Binder substitutions in a nanobody against cysteine-rich receptor-like protein kinase 2

The target was the Gnk2-homologous domain of cysteine-rich receptor-like protein kinase 2 from Arabidopsis thaliana.

Target sequence: KGPEDSIVCGNTTRKNKTFGDAVRQGLRNAVTEASGTGGYARASAKAGESESESAFVLANCWRTLSPDSCKQCLENASASVVKGCLPWSEGRALHTGCFLRYSDQDF

Starting nanobody (VHH), numbered sequentially along the chain: QLQLVESGGGLVQAGGSLRLSCTASGSVYSEGWFRQGPGKEREFVAYIFVSSGSTYYADSVKGRFTISRDNAKNTLYLQMNSLKSEDTAVYYCAAEPEDSVSAELVWGKGTRVTVSS

Computed backbone of the complex, before any changes:
Amino acid sequence: KGPEDSIVCGNTTRKNKTFGDAVRQGLRNAVTEASGTGGYARASAKAGESESESAFVLANCWRTLSPDSCKQCLENASASVVKGCLPWSEGRALHTGCFLRYSDQDF
Amino acid sequence: QLQLVESGGGLVQAGGSLRLSCTASGSVYSEGWFRQGPGKEREFVAYIFVSSGSTYYADSVKGRFTISRDNAKNTLYLQMNSLKSEDTAVYYCAAEPEDSVSAELVWGKGTRVTVSS
């Protein structure tokens, strides 16, 4: 994490454990896809059988990053947004070299 | 340190079944299976969150593989049915330790599955 790195969270919480799980899974999916296929991914994950909610995730790396650097940047950004924003329904991490966003709304 | 021990890999004919096991040395928040086939990147297979019971599967295995846990034995399973040659890979157990807040995974050493035609 660098000194310019930041997170911005939403203002509505979802304390439902299954949303948090869906966010974690969606982030994992997005990081894997973005680091393997050119630095961009959109992913989603459903929250539980009894809920109609989903988590939607965007991941983006600078095109100049190697796959390994993109993965490391996005993993650090993922850790930041999980630690700093859940259980809020929206979270964004802006890191040097990459960007992550999760939401309970499709975007 | 959380440790993961996989077992159950082996040689099986196409159309057959195999069950993988993974025993964790401590409490986990979530855990799952990943695999790496010959000449391929490691890919997601299936994942489970312990408290909620939520499960997730890669499209390539939906309907054929089932992930489950025996919470009392702290053991994760992957039941693999209708196996195809494409399922040949080293399968890795991975887990998020219970008190992790970062989704960081600890990895096992892997167990090899070979599906022959």

All structures and binding effects described here were predicted by computation, and none was measured.

1. The double mutant S51K/S52H was predicted to bind far worse than the starting design. Binder S51 had rested against target K17, and S52 had hydrogen-bonded to target D21, whereas the mutant could not be placed reliably on the target. A lysine beside another lysine may have been repelled, and histidine may have been too bulky, but the two effects could not be separated.

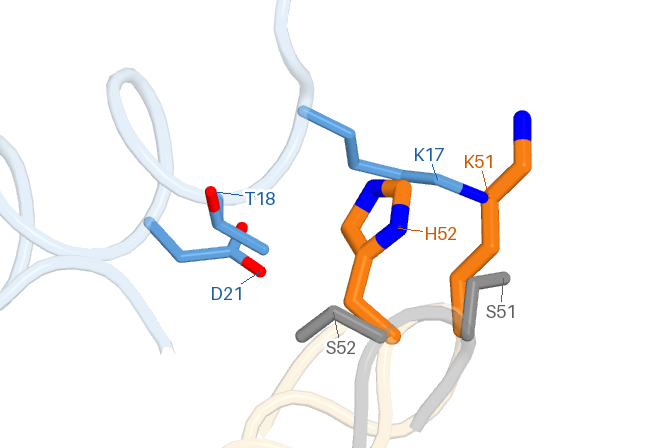
S51K and S52H laid onto the earlier pose near target K17, T18 and D21, with old side chains in gray, new ones in orange and target residues in blue. Dashes in these pictures mark polar contacts in a single prediction; only those that persist from model to model count as bonds in the text.

2. F49Y with S52F was strongly disfavored by the calculation, and the starting design remained the current lead. Binder F49 had lain against target D21 and R24, but no dependable binding mode emerged for the mutant. Phenylalanine at 52 could not reproduce the serine's hydrogen bond to target D21, a possible cost that this pair did not isolate.

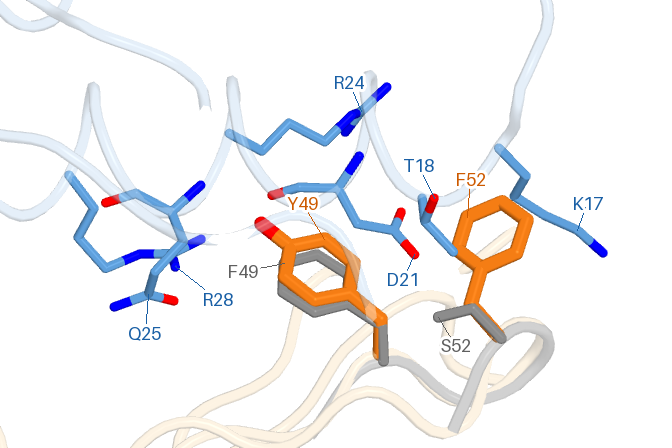
F49Y and S52F laid onto the earlier pose, with target K17, T18, D21, R24, Q25 and R28.

3. Y29Q with A103L was predicted to bind better and became the current lead. Binder A103 had only grazed target R28, while the longer leucine packed against R24, L27 and S78 on the target's helices. At binder position 29, tyrosine had hydrogen-bonded to target D21 and leaned on R24, which glutamine scarcely reached. Elsewhere, binder T55 gained a backbone hydrogen bond with target G48, binder Y56 moved its hydrogen bond from the backbone of target K46 to that of A22, and binder F34 lost contact with target R28. The leucine's added nonpolar contact was a plausible source of the gain, although neither substitution was tested alone.

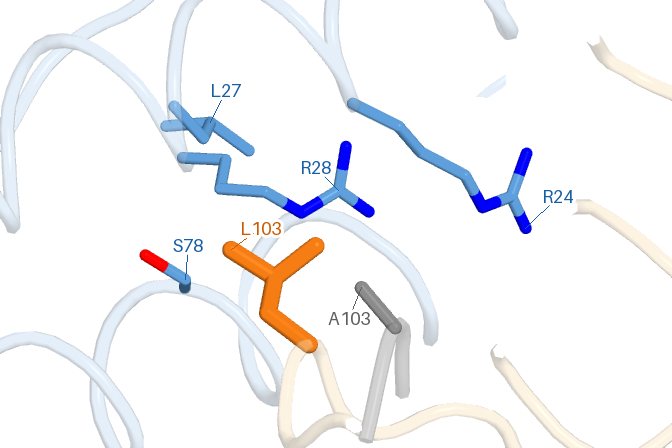
A103L with target R24, L27, R28 and S78.

4. Y56Q was predicted to bind much worse than the current lead. Besides bonding to the backbone of target A22, the tyrosine had packed between the target's helical A22 and Q25 and its A45, K46 and A47. The mutant had no well-defined position on the target, which suggested that a flexible polar side chain could not stand in for the broad ring.

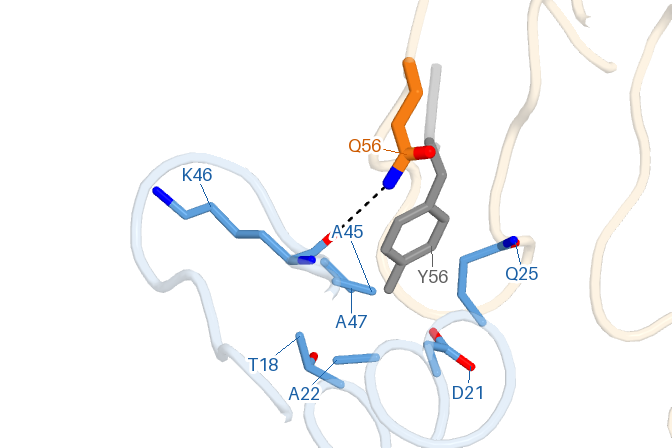
Y56Q with target T18, D21, A22, Q25, A45, K46 and A47.

5. The calculation strongly disfavored L105N. Binder L105 had packed against target R28, and asparagine kept only a glancing contact. Binder Y47 gained a hydrogen bond to that arginine, but binder T55 and Y56 lost, respectively, the bond to target G48 and the packing on target A22. These modest shifts did not clearly explain so large a penalty; the leucine may also have supported the binder's own loop.

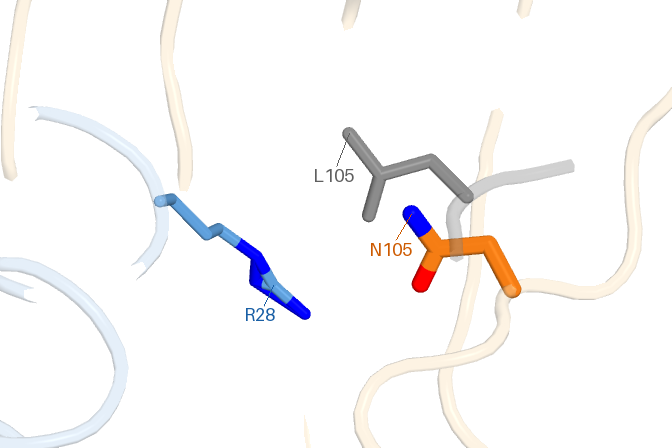
L105N with target R28.

6. For Y56M, predicted binding was far worse. No convincing complex replaced the one in which the tyrosine had bridged the target's helix and strand. Methionine is hydrophobic but has neither a flat ring nor a hydroxyl, so nonpolar character alone appeared insufficient here.

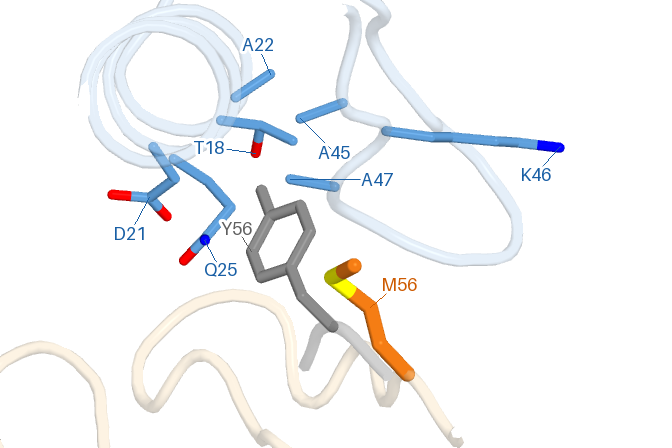
Y56M with target T18, D21, A22, Q25, A45, K46 and A47.

7. S52R was heavily disfavored by the calculation. The serine had hydrogen-bonded to target D21, and the mutant's placement was uncertain. Arginine can in principle pair with aspartate, but it was probably too long for a site where serine already reached that partner.

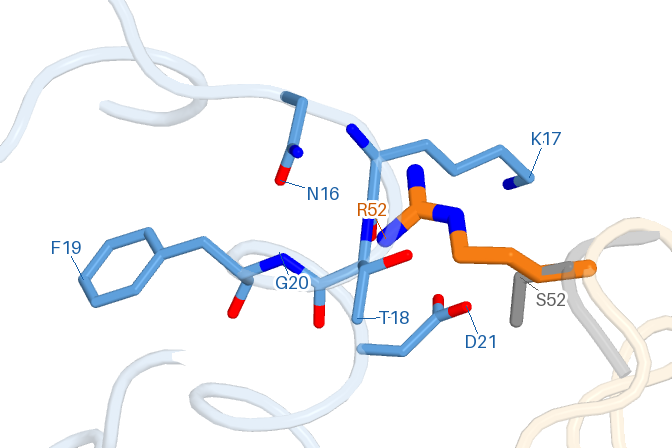
S52R laid onto the earlier pose, with target N16, K17, T18, F19, G20 and D21.

8. S51P was predicted to bind far worse. Binder S51 had packed against target K17, and the proline mutant did not settle into a reliable complex. Proline restricts the backbone and removes an amide hydrogen, so it may have distorted the loop that presented binder S52 to target D21.

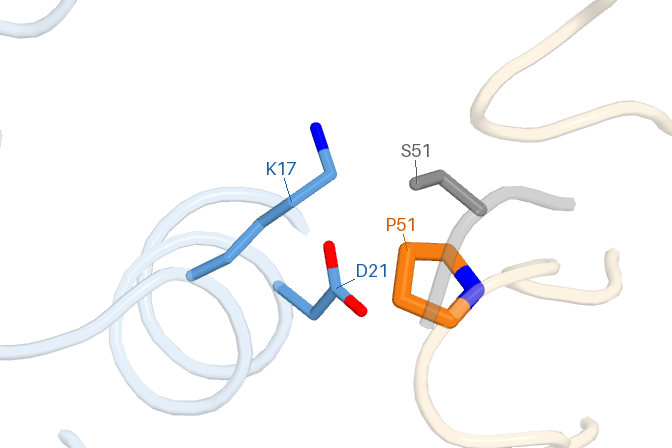
S51P with target K17 and D21.

9. The pair S54E and Y56T was strongly disfavored by the calculation. Binder S54 had only brushed target T18, D21 and A47, whereas Y56 had made extensive contact, and the mutant lacked a trustworthy pose. Threonine was probably too short to replace the ring, and glutamate may have been repelled by target D21. Either could have accounted for the result.

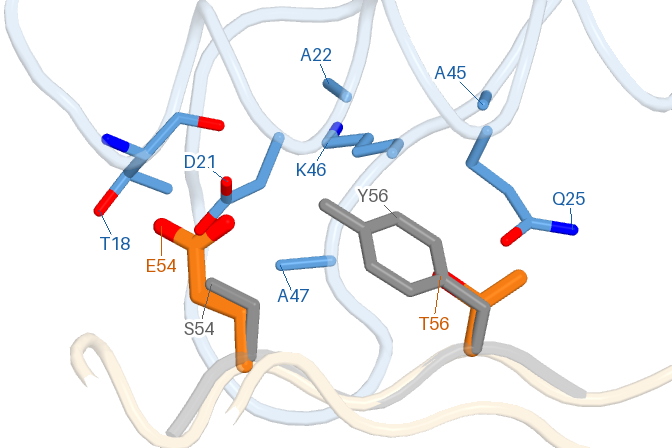
S54E and Y56T laid onto the earlier pose, with target T18, D21, A22, Q25, A45, K46 and A47.

10. S102P was favored by the calculation and joined Y29Q and A103L in the current lead. The serine had made no consistent contact, while proline packed against target A79 and V82. Its compact ring seemed to suit this nonpolar helical patch, and it may also have stiffened the loop carrying binder L103. Binder Q29 gained a hydrogen bond to target R24, and binder S51 exchanged its packing on target K17 for a hydrogen bond. The gain came even though target R28 lost its salt bridge with binder E96 and its packing with binder L105.

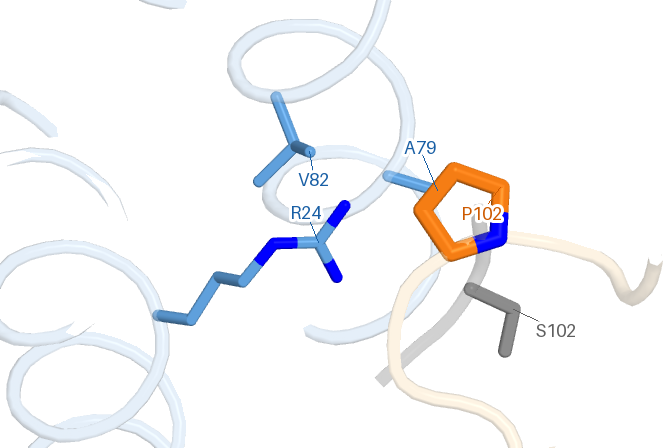
S102P with target R24, A79 and V82.

11. Q29S with E96V was predicted to bind much worse than the current lead. Both binder residues had engaged target R24, Q29 through a hydrogen bond and E96 through a salt bridge, and the mutant could not be positioned with confidence. Valine removed the complementary charge and serine shortened the polar reach, so the arginine probably lost support, though each substitution's share was unknown.

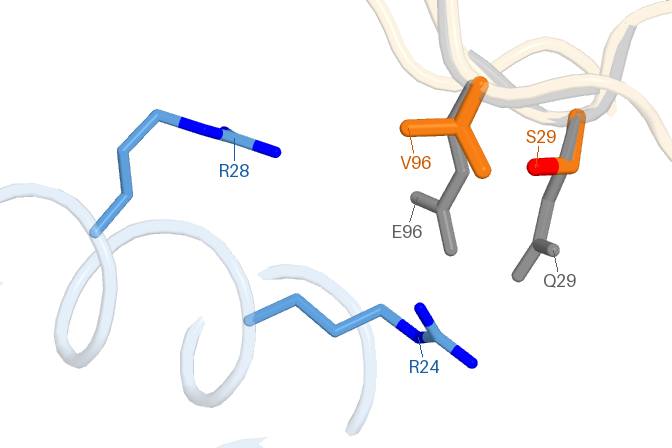
Q29S and E96V laid onto the earlier pose, with target R24 and R28.

12. S52H alone was strongly disfavored by the calculation. With the serine that bonded to target D21 replaced, no clear binding mode remained. Histidine can form hydrogen bonds, so its size or geometry was the likelier problem. This substitution might therefore have been enough to explain mutant 1.

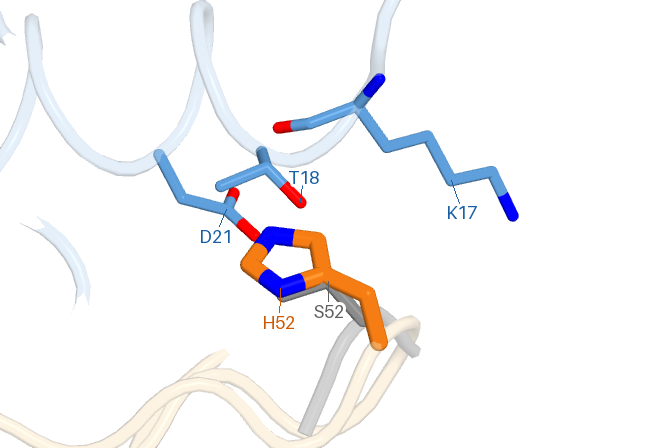
S52H laid onto the earlier pose, with target K17, T18 and D21.

13. Combining F49K and S52Y gave far worse predicted binding. Binder F49 had packed against target D21, R24 and Q25, next to the hydrogen bond from binder S52, and the mutant's orientation was unresolved. Lysine would have brought positive charge near target R24, and tyrosine was another large replacement for the serine, so both were plausible causes.

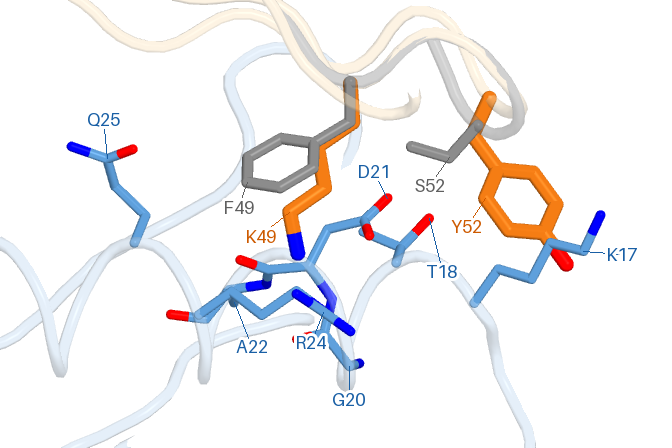
F49K and S52Y laid onto the earlier pose, with target K17, T18, G20, D21, A22, R24 and Q25.

14. Y56E was predicted to bind far worse. The tyrosine had bonded to the backbone of target A22 and packed against target Q25, A45, K46 and A47, while glutamate yielded no credible complex. The missing ring was again a likely cause, perhaps compounded by the cost of partly burying a charge.

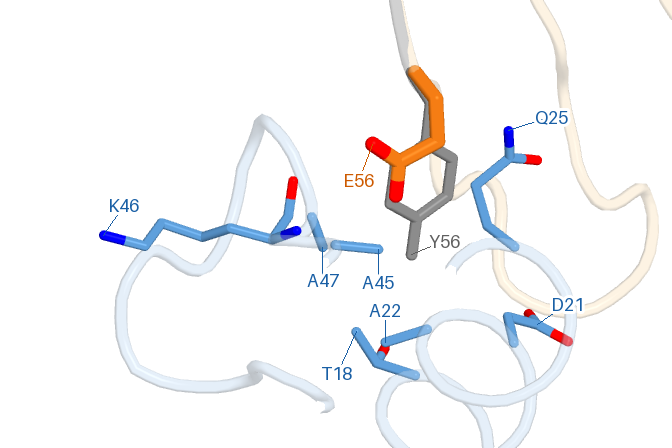
Y56E laid onto the earlier pose, with target T18, D21, A22, Q25, A45, K46 and A47.

15. The calculation disfavored F49T by a wide margin. Phenylalanine had covered target D21, R24 and Q25, and the threonine mutant found no dependable fit. A short, branched side chain probably could not span that stretch of helix.

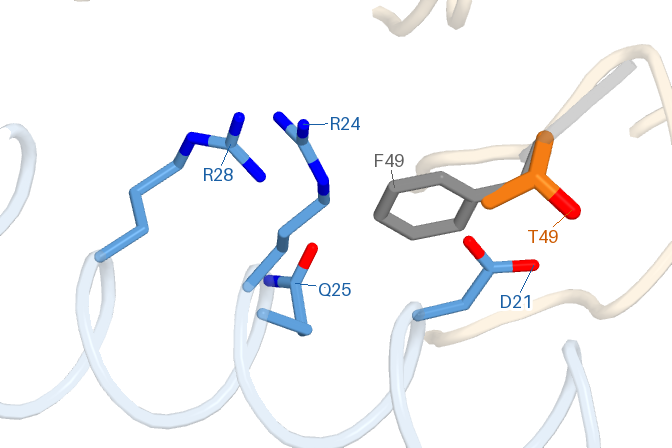
F49T laid onto the earlier pose, with target D21, R24, Q25 and R28.

16. F49Y alone was predicted to bind better and was carried into the current lead. Tyrosine kept the packing against target D21, R24 and Q25, and added hydrogen bonds to target R28 and to the side chain and backbone of Q25. The hydroxyl thus appeared to satisfy nearby polar groups without sacrificing the ring's fit. Target R28 also gained a hydrogen bond from binder S30 and recovered its salt bridge with binder E96. Binder Y56 moved its hydrogen bond back to the backbone of target K46 while losing its packing there, and binder S51 lost its bond to target K17. In hindsight, S52F was the likelier liability in mutant 2, although the background differed.

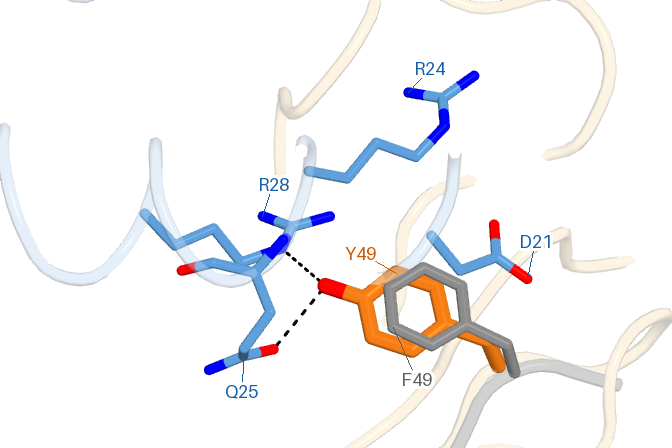
F49Y with target D21, R24, Q25 and R28.

17. Y56W was strongly disfavored by the calculation. Tryptophan retained the packing against target Q25 and A45 but lost the hydrogen bond to the backbone of target K46. Binder S54 gained packing on target A47 and a bond to the backbone of target G48, without compensating. An aromatic ring was apparently not enough, and tyrosine's hydroxyl or particular shape seemed to matter too.

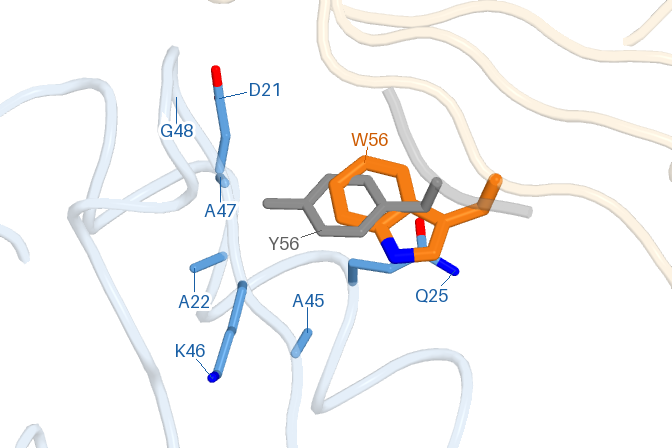
Y56W with target D21, A22, Q25, A45, K46, A47 and G48.

18. With S51R, the nanobody was predicted to bind much worse. Binder S51 had only lightly touched target K17 and D21 in the current lead, yet the mutant could not be placed reliably. Those slight contacts did not explain the result; crowding, or repulsion from target K17, may have contributed.

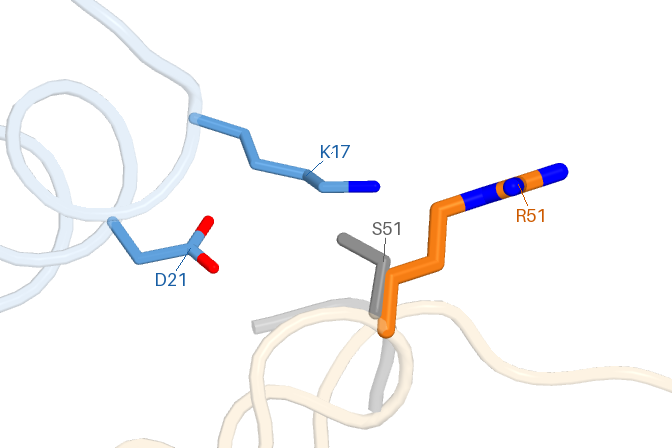
S51R laid onto the earlier pose, with target K17 and D21.

The best design overall was mutant 16, which carried Y29Q, F49Y, S102P and A103L. It was predicted to bind far better than the starting nanobody, and its interface was modelled with confidence.

Final sequence: QLQLVESGGGLVQAGGSLRLSCTASGSVQSEGWFRQGPGKEREFVAYIYVSSGSTYYADSVKGRFTISRDNAKNTLYLQMNSLKSEDTAVYYCAAEPEDSVPLELVWGKGTRVTVSS

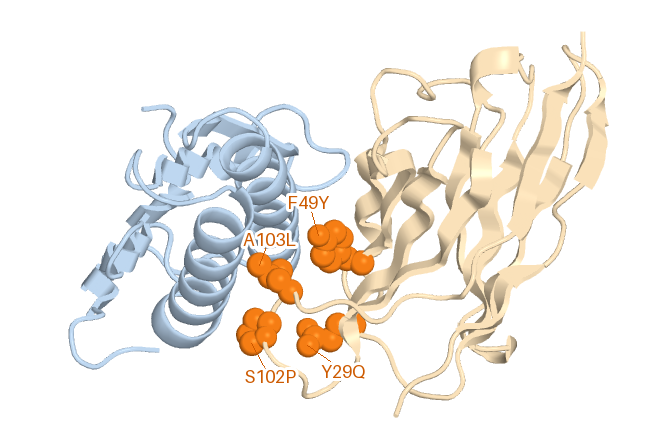
The whole final complex, with the target in pale blue, the binder in pale orange and side chains that differ from the start as orange spheres.

The predictions favored a binder that combined aromatic packing with polar partners along the target helix from K17 to R28. Tyrosine was preferred at binder positions 49 and 56, where Y49 covered target D21, R24 and Q25, Y56 reached from target Q25 to the strand at A45 and K46, and both made hydrogen bonds. A small serine at binder position 52 suited target D21. The acidic binder E96 paired with target R24 and R28, supported by hydrogen bonds from binder Q29 to the former and from binder S30 and Y47 to the latter. Nonpolar side chains were favored at binder positions 102 and 103, with proline against target A79, V82 and K83 and leucine against target R24, L27, R28 and S78.

The predictions argued against bulky residues at binder position 52, arginine or proline at 51, loss of the ring at 49, asparagine at 105, the joint replacement of Q29 and E96, and every tested alternative to Y56.